User: The target is the N-terminal domain of the bacterial thiol:disulfide interchange protein DsbD.

Target sequence: MGEPTKVTGKRSAALQAKIPVTVLPGYHVNSDKPSEEYLIPLKLTWNSTGALKPGAIVYPKPSLEKYEFSEKPISVLTGSFDLVASFKVAPDAPAGPGSAAGTLRYQACNNRACFAPKNVEVKVPYLIQ

Starting minibinder: SNPVYFPFASYENGRIIFRMVELTPEEARELLREIEEGLVTFYDRRDREAQREEIKRFLEENQ

Here is the predicted structure of the unmutated complex.
Amino acid sequence: MGEPTKVTGKRSAALQAKIPVTVLPGYHVNSDKPSEEYLIPLKLTWNSTGALKPGAIVYPKPSLEKYEFSEKPISVLTGSFDLVASFKVAPDAPAGPGSAAGTLRYQACNNRACFAPKNVEVKVPYLIQ
Amino acid sequence: SNPVYFPFASYENGRIIFRMVELTPEEARELLREIEEGLVTFYDRRDREAQREEIKRFLEENQ
Repeated sequence: MGEPTKVTGKRSAALQAKIPVTVLPGYHVNSDKPSEEYLIPLKLTWNSTGALKPGAIVYPKPSLEKYEFSEKPISVLTGSFDLVASFKVAPDAPAGPGSAAGTLRYQACNNRACFAPKNVEVKVPYLIQ
Repeated sequence: SNPVYFPFASYENGRIIFRMVELTPEEARELLREIEEGLVTFYDRRDREAQREEIKRFLEENQ
């Protein structure tokens, strides 16, 4: 069992948070840039970030896999990987703990179907020094 | 009747985990609705019909 990642930073500093992801065997998740328009991309969106200004999200390198249900290989994620979120601490941020809350939209598939896209909520705890 | 499985993501101890879970009747009704609305993409039309029948049977036995 892994511990939650906590990020620490000073006012005006840049921060990165890793959000670990595991896709257990039996299916895959679409990457952030799927190969077909009808496939829904993996996308992390922030709902609130407190004293942090959100920046880019770095998604892992996907695999191109050929499945019977698709004419072309599709861009997928399997196994374990990290989403890496960049932030900058506001110059007037108060010292102390806080939390960024976000929504990860995903579409998972097995060997017969790609299911409706869904959301999962995530939280990133932080400490302003 | 056979269980119906659905890929599900959860946020646990600072990580996101995608796993296949057995559906409750409520979740199975939602999946059936999503299939009927065309929100689930099947490779083979026969697989769509088989899945619909599997869910319907599950719901009949678990009401």

Model: All structures and changes in binding discussed here are computer predictions, with nothing measured in the lab.

User: What does A9Y/F18Q/Y43H do to the binder?

Model: A9 and F18, on its first and second strands, both contact target Y106, and F18 also meets V21, V23, Y27 and V29. Loop residue Y43 rests against target F69 and pairs backbones with R112. The variant ranks far worse, with no reliable placement on the target. Crowding at position 9 or putting a polar amide among valines could explain it, but the swaps aren't separated.

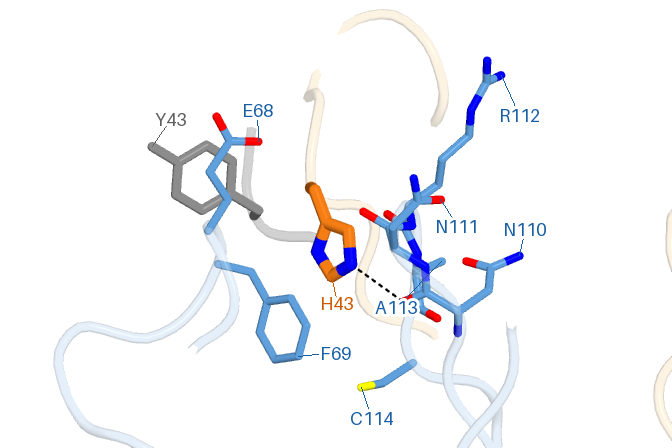
Y43H near target F69 and R112, with the old side chain gray, the new one orange and target residues blue. Only one of the repeated predictions is pictured each time, with dashes for its possible hydrogen bonds; a bond that most other predictions lack is treated as absent in the text.

User: How about R15K? On the second strand, R15 leans on target P20.

Model: It is predicted to be harmless, ranking about the same. Lysine keeps that contact and hydrogen-bonds to target T22, so either long, positive side chain seems to fit. The starting sequence remains the working design.

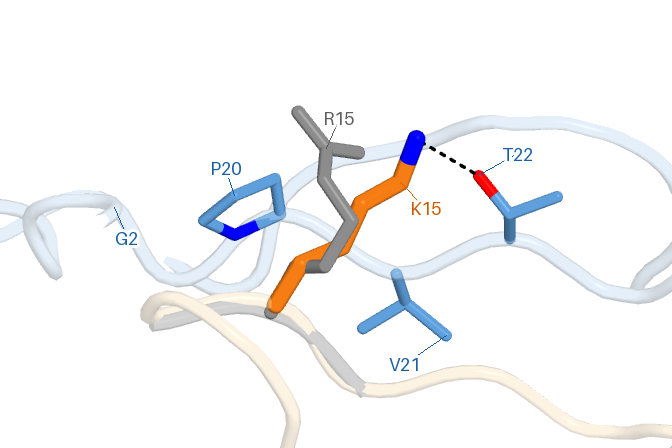
R15K beside target P20 and T22.

User: And N13A/R19G?

Model: Loop residue N13 grazes the target's N-terminus, while R19, on the second strand, contacts target L24 and makes a backbone hydrogen bond with Y27. The pair is predicted to impair binding. Both new residues only brush the target, binder F18 loses Y27, and binder E34 loses A116. Glycine may loosen the strand, though N13A could contribute.

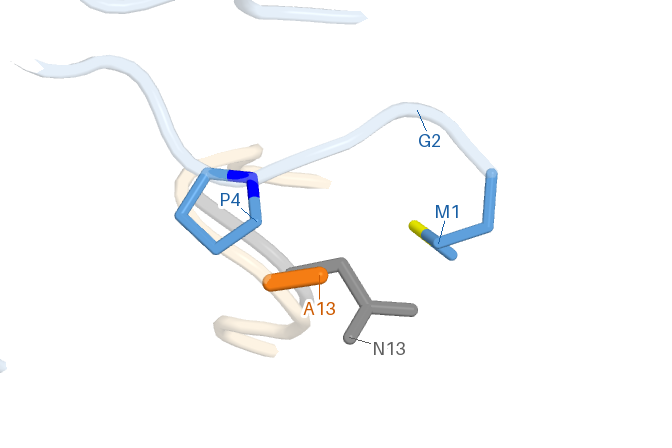
N13A near target M1, G2 and P4.

User: S10, on the first strand, skims target V120, and loop residue F42 touches target A113. What happens with S10V/F42P?

Model: This is predicted to be severely damaging, and the binder's position becomes uncertain. Proline may distort a loop whose residues 41 and 43 bond to the target's backbone, but this variant can't separate it from the valine.

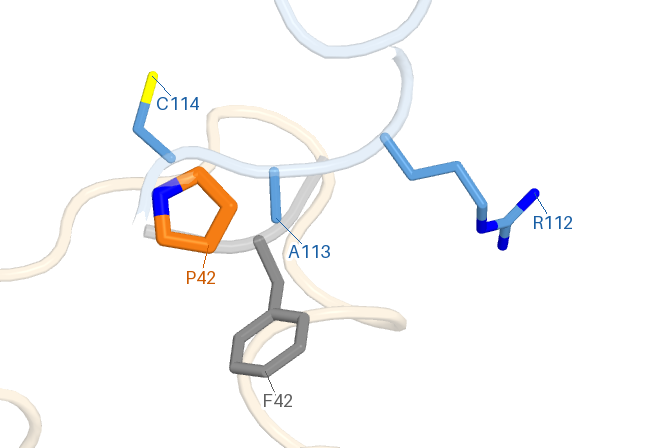
F42P by target R112, A113 and C114.

User: What about F42P alone, at that A113 contact?

Model: It also ranks far worse, with no dependable pose, so the proline is enough without S10V. Losing the ring, constraining the backbone, or both may unsettle the loop.

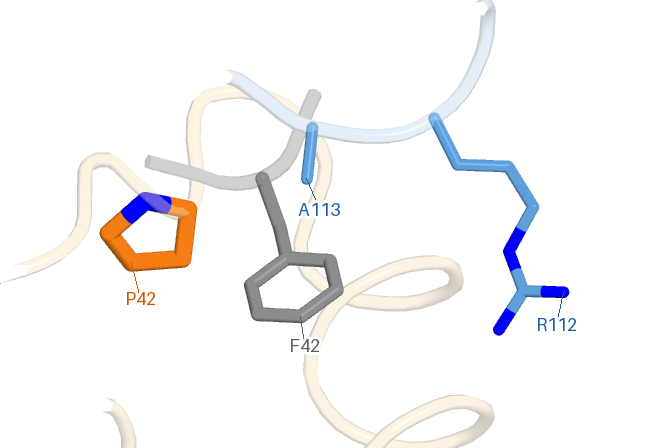
F42P overlaid on the earlier design's pose, near target R112 and A113.

User: How does R15E/I17P fare? These second-strand residues contact target P20 and L24, respectively.

Model: A sharp reduction in affinity is expected, and no convincing complex emerges. Proline lacks an amide hydrogen and could disrupt the strand between I16 and F18, both of which pair with the target's backbone. The charge reversal at 15 may matter too.

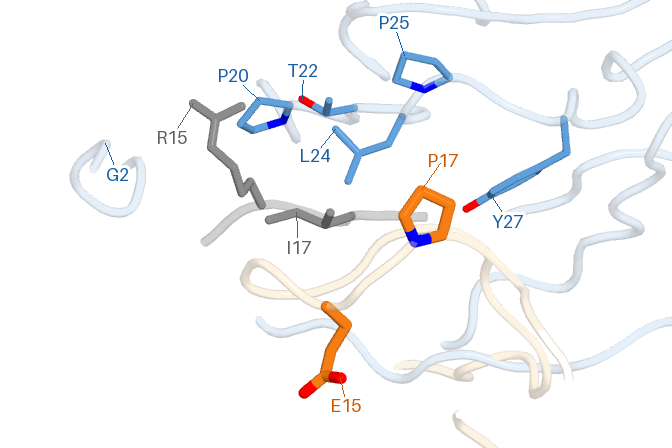
R15E/I17P overlaid on the earlier design's pose, near target P20, T22 and L24.

User: What if R19, which meets target L24 and Y27, is swapped on its own, as R19S?

Model: That ranks worse. Serine retains the L24 contact and the backbone hydrogen bond with Y27, while binder Y11 loses target E121. Arginine's length or charge may help, but the local contacts don't explain the drop.

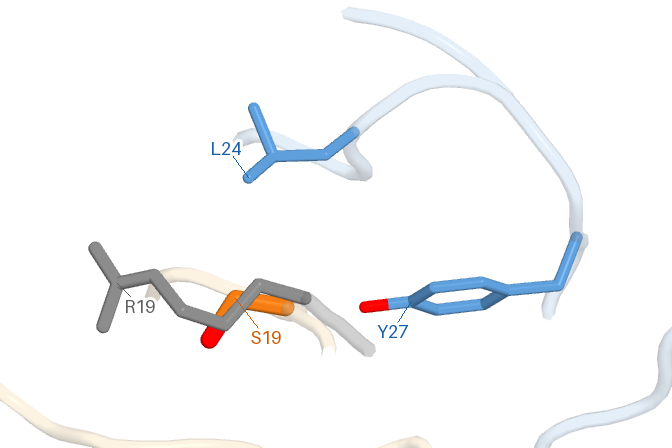
R19S beside target L24 and Y27.

User: Next is R19K/T41R/F42P. R19 meets target L24 and Y27, T41 pairs backbones with target C114, and F42 touches target A113.

Model: The combination is predicted to be very harmful. K19 keeps L24, but both it and binder F18 lose Y27. R41 gives up the C114 bond and only grazes target Y38, and P42 has no lasting contact. F42P is damaging alone, so this says little about the other swaps.

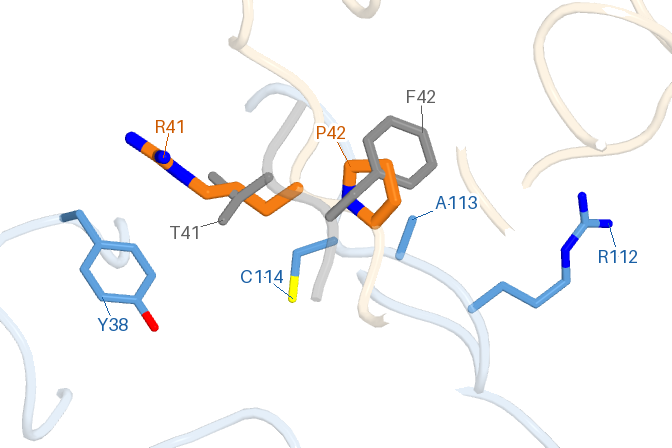
T41R/F42P near target Y38, A113 and C114.

User: And E34F/Y43L?

Model: E34, on the first helix, touches target A116 and forms a salt bridge with K118. Y43 lies against target F69 and bonds to the backbone of R112. The variant ranks far worse and cannot be placed with confidence. It removes both a charge pair and an aromatic ring, and either loss might be responsible.

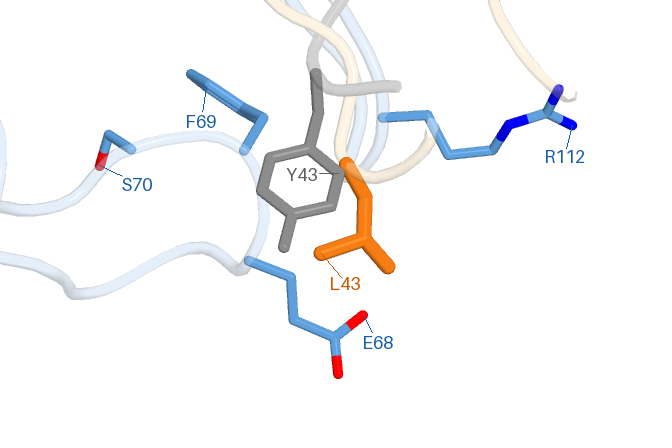
Y43L near target F69 and R112.

User: I16 sits among target I19, V21, L104 and V122 and pairs backbones with target P20 and T22, while F42 touches target A113. What comes of I16L/F42I?

Model: Binding is predicted to suffer badly, with no trustworthy pose. Both positions stay hydrophobic, so shape probably matters at one or both. Leucine branches farther from the backbone than isoleucine, and isoleucine lacks phenylalanine's flat ring.

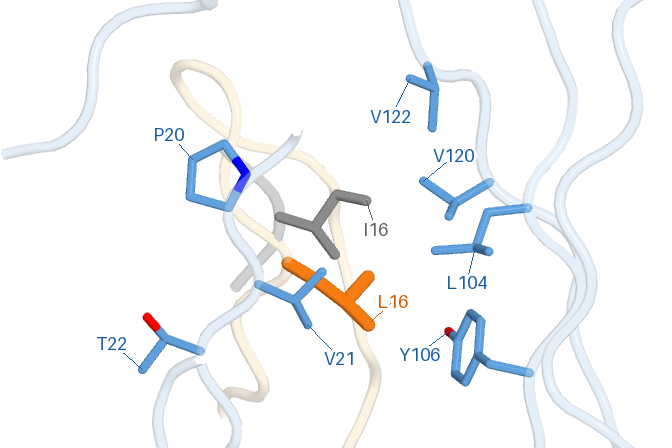
I16L among target V21, L104 and V122.

User: What about F6N/Y11D/E34D?

Model: On the first strand, F6 contacts target F115 and K118, and Y11 lies along target E121, V122 and K123, hydrogen-bonding to the backbone of K123. E34 pairs its charge with K118. The variant ranks far worse, leaving the binding mode unresolved. Aspartate may cover too little surface at 11 or fall short of K118 at 34, but no swap can be singled out.

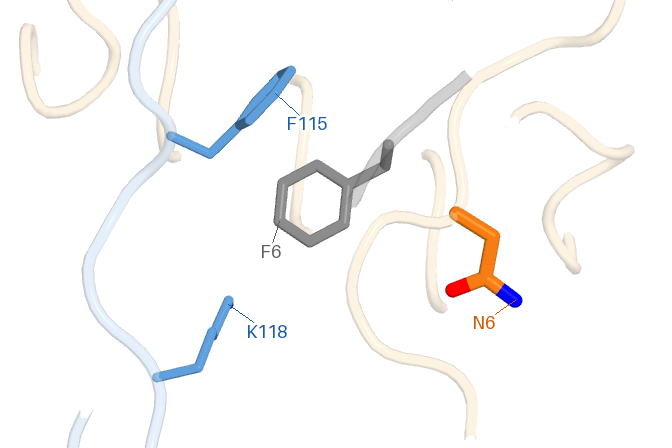
F6N beside target F115 and K118.

User: I16 occupies the hydrophobic patch around target V21 and L104, and E34 has its salt bridge to target K118. How does I16T/E34Q do?

Model: It is expected to reduce affinity greatly, and again the pose is uncertain. Threonine brings a hydroxyl to a greasy patch, and glutamine removes the charge. Either is a plausible cause.

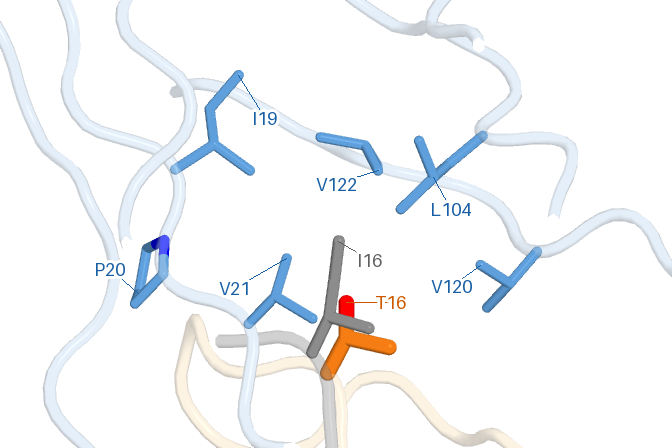
I16T among target I19, V21, L104 and V122.

User: Binder M20, at the end of the second strand, rests on target Y27. What does M20P do?

Model: It is predicted to improve binding and becomes the working design. Proline still lies against Y27, although binder F18 loses its contact and backbone hydrogen bond with that tyrosine, and R19 loses its bond too. The contacts don't explain the gain. Perhaps proline steadies the strand's end while offering a ring to the tyrosine.

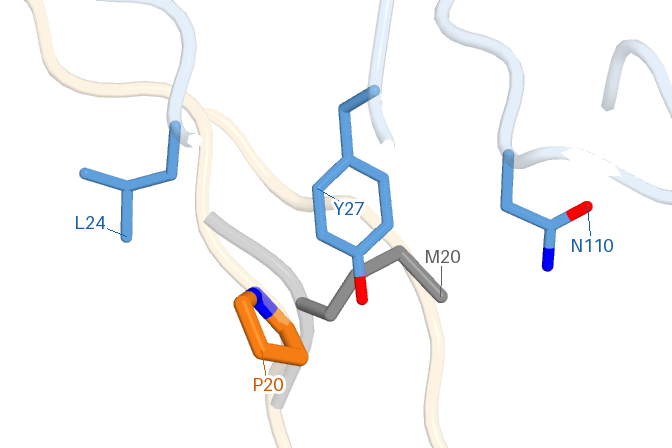
M20P near target L24 and Y27.

User: On that background, what about F42M, at the contact with target A113?

Model: The swap is predicted to be highly damaging and is dropped. Methionine still touches A113. Meanwhile, target R112 gains a salt bridge with binder D47 and loses its hydrogen bond with Q51. Touching A113 seems insufficient, and together with F42P, this suggests that the phenylalanine ring supports the loop's shape.

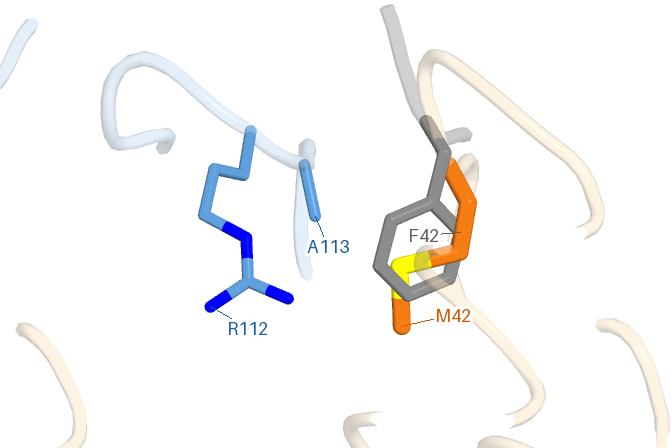
F42M beside target R112 and A113.

User: And F6A/R15K/T41R?

Model: In the working design, F6 contacts target F115 and K118, R15 meets target P20 and hydrogen-bonds to T22, and T41 touches target F69 while pairing backbones with C114. This variant ranks better, and all three swaps carry forward. A6 keeps F115, and binder F8 takes up K118. K15 keeps target P20 without the T22 bond, and R41 reaches target Y38 while preserving the C114 pairing. Binder Y43 trades target N111 for E68, and Q51 loses its bond to R112. R15K is neutral in the starting design, so the gain may come from the other swaps, but neither is isolated.

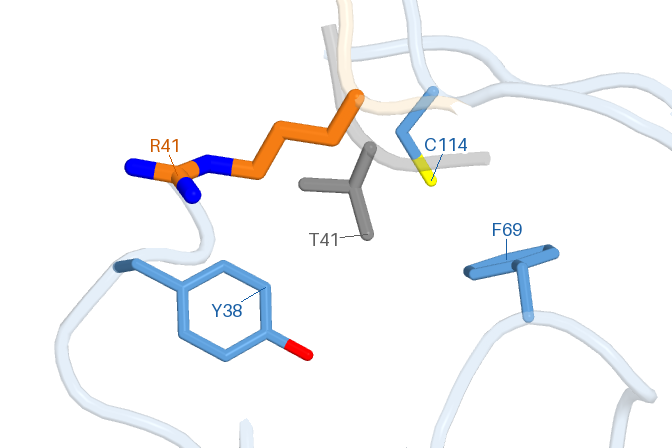
T41R near target Y38, F69 and C114.

User: On the second helix, D47 touches target R112, and Q51 now has no persistent contact. What does D47N/Q51M do?

Model: The pair is predicted to be advantageous and joins the working design. N47 stays against R112, M51 contacts both R112 and target F115, and binder E54 gains a salt bridge with R112. Methionine's flexible, nonpolar chain may suit that aromatic surface, and removing the charge at 47 may free the arginine for E54. The credit belongs to the pair.

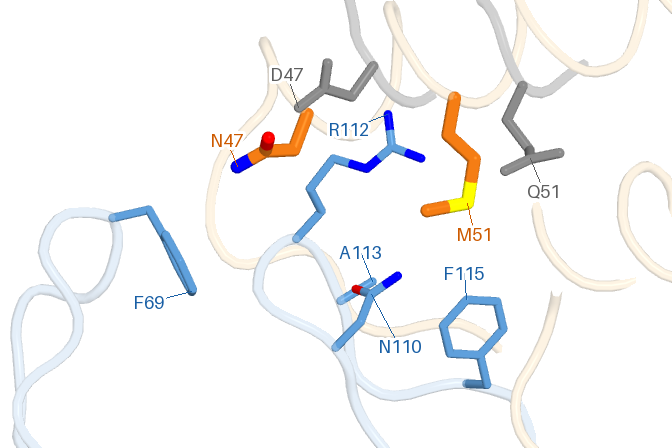
D47N/Q51M near target R112 and F115.

User: How about I17V? At this point, I17 only grazes target T22.

Model: It is predicted to be tolerated, with essentially no change, so the working design keeps I17. Valine lightly touches target T22 and L24. Both side chains are beta-branched and suit a strand, which probably matters more here than their length.

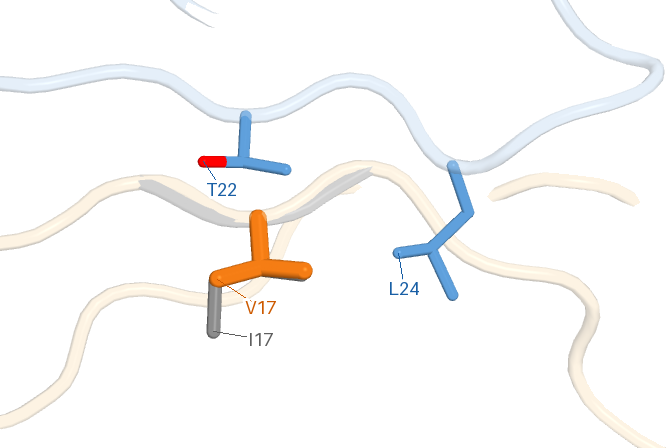
I17V beside target T22 and L24.

User: What happens with E26D/L39E/V40T?

Model: E26, on the first helix, has no sustained target contact, while loop residues L39 and V40 lie against target A116 and F115, respectively. The variant ranks far worse and is not kept. None of the new residues holds a contact with the target. Making the loop's hydrophobic pair polar is the likeliest cause, though E26D could affect the helix.

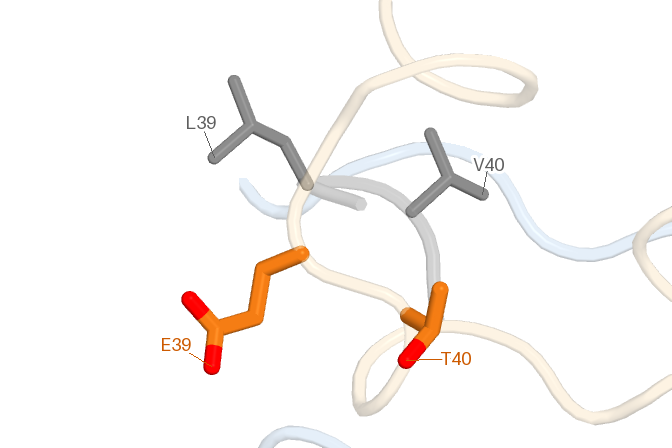
L39E/V40T with the old binder overlaid on the new pose, where no target residue is near enough to draw.

User: Which design is best overall, and what does this target want from a binder?

Model: The best carries F6A/R15K/M20P/T41R/D47N/Q51M. It ranks far better than the start, and its interface is predicted with confidence.

Final sequence: SNPVYAPFASYENGKIIFRPVELTPEEARELLREIEEGLVRFYDRRNREAMREEIKRFLEENQ

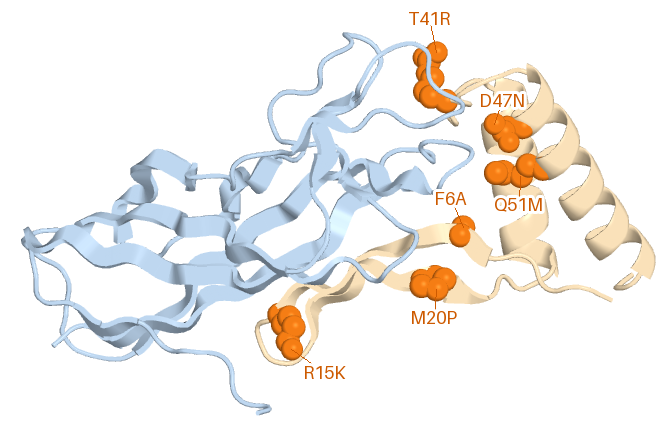
The final complex, with the target pale blue, the binder pale orange and side chains that differ from the start as orange spheres.

The predictions favor a binder strand that pairs with the target's backbone from P20 to L24, with binder I16 and F18 covering the hydrophobic surface around target V21. Alongside it, a small A9 meets target Y106 and an aromatic Y11 meets V122 and K123. Swaps at these four positions appear only in combinations, so their individual importance is inferred. Binder position 19 favors arginine over serine, and position 20 favors proline against target Y27. Position 15 accepts arginine or lysine, and 17 accepts isoleucine or valine.

The other main contact is the target's stretch from R112 to K118. Here the predictions favor backbone pairing through binder R41 and Y43, with phenylalanine between them, the clearest single side-chain preference. Binder P7, L31, V40 and M51 supply nonpolar contacts to target F115, L39 covers A116, and glutamates at 34 and 54 answer target K118 and R112.

They argue against proline or methionine at 42 and, less directly, against proline in the middle of the pairing strand, polar residues at 16, 18, 39 and 40, and giving up the glutamate at 34.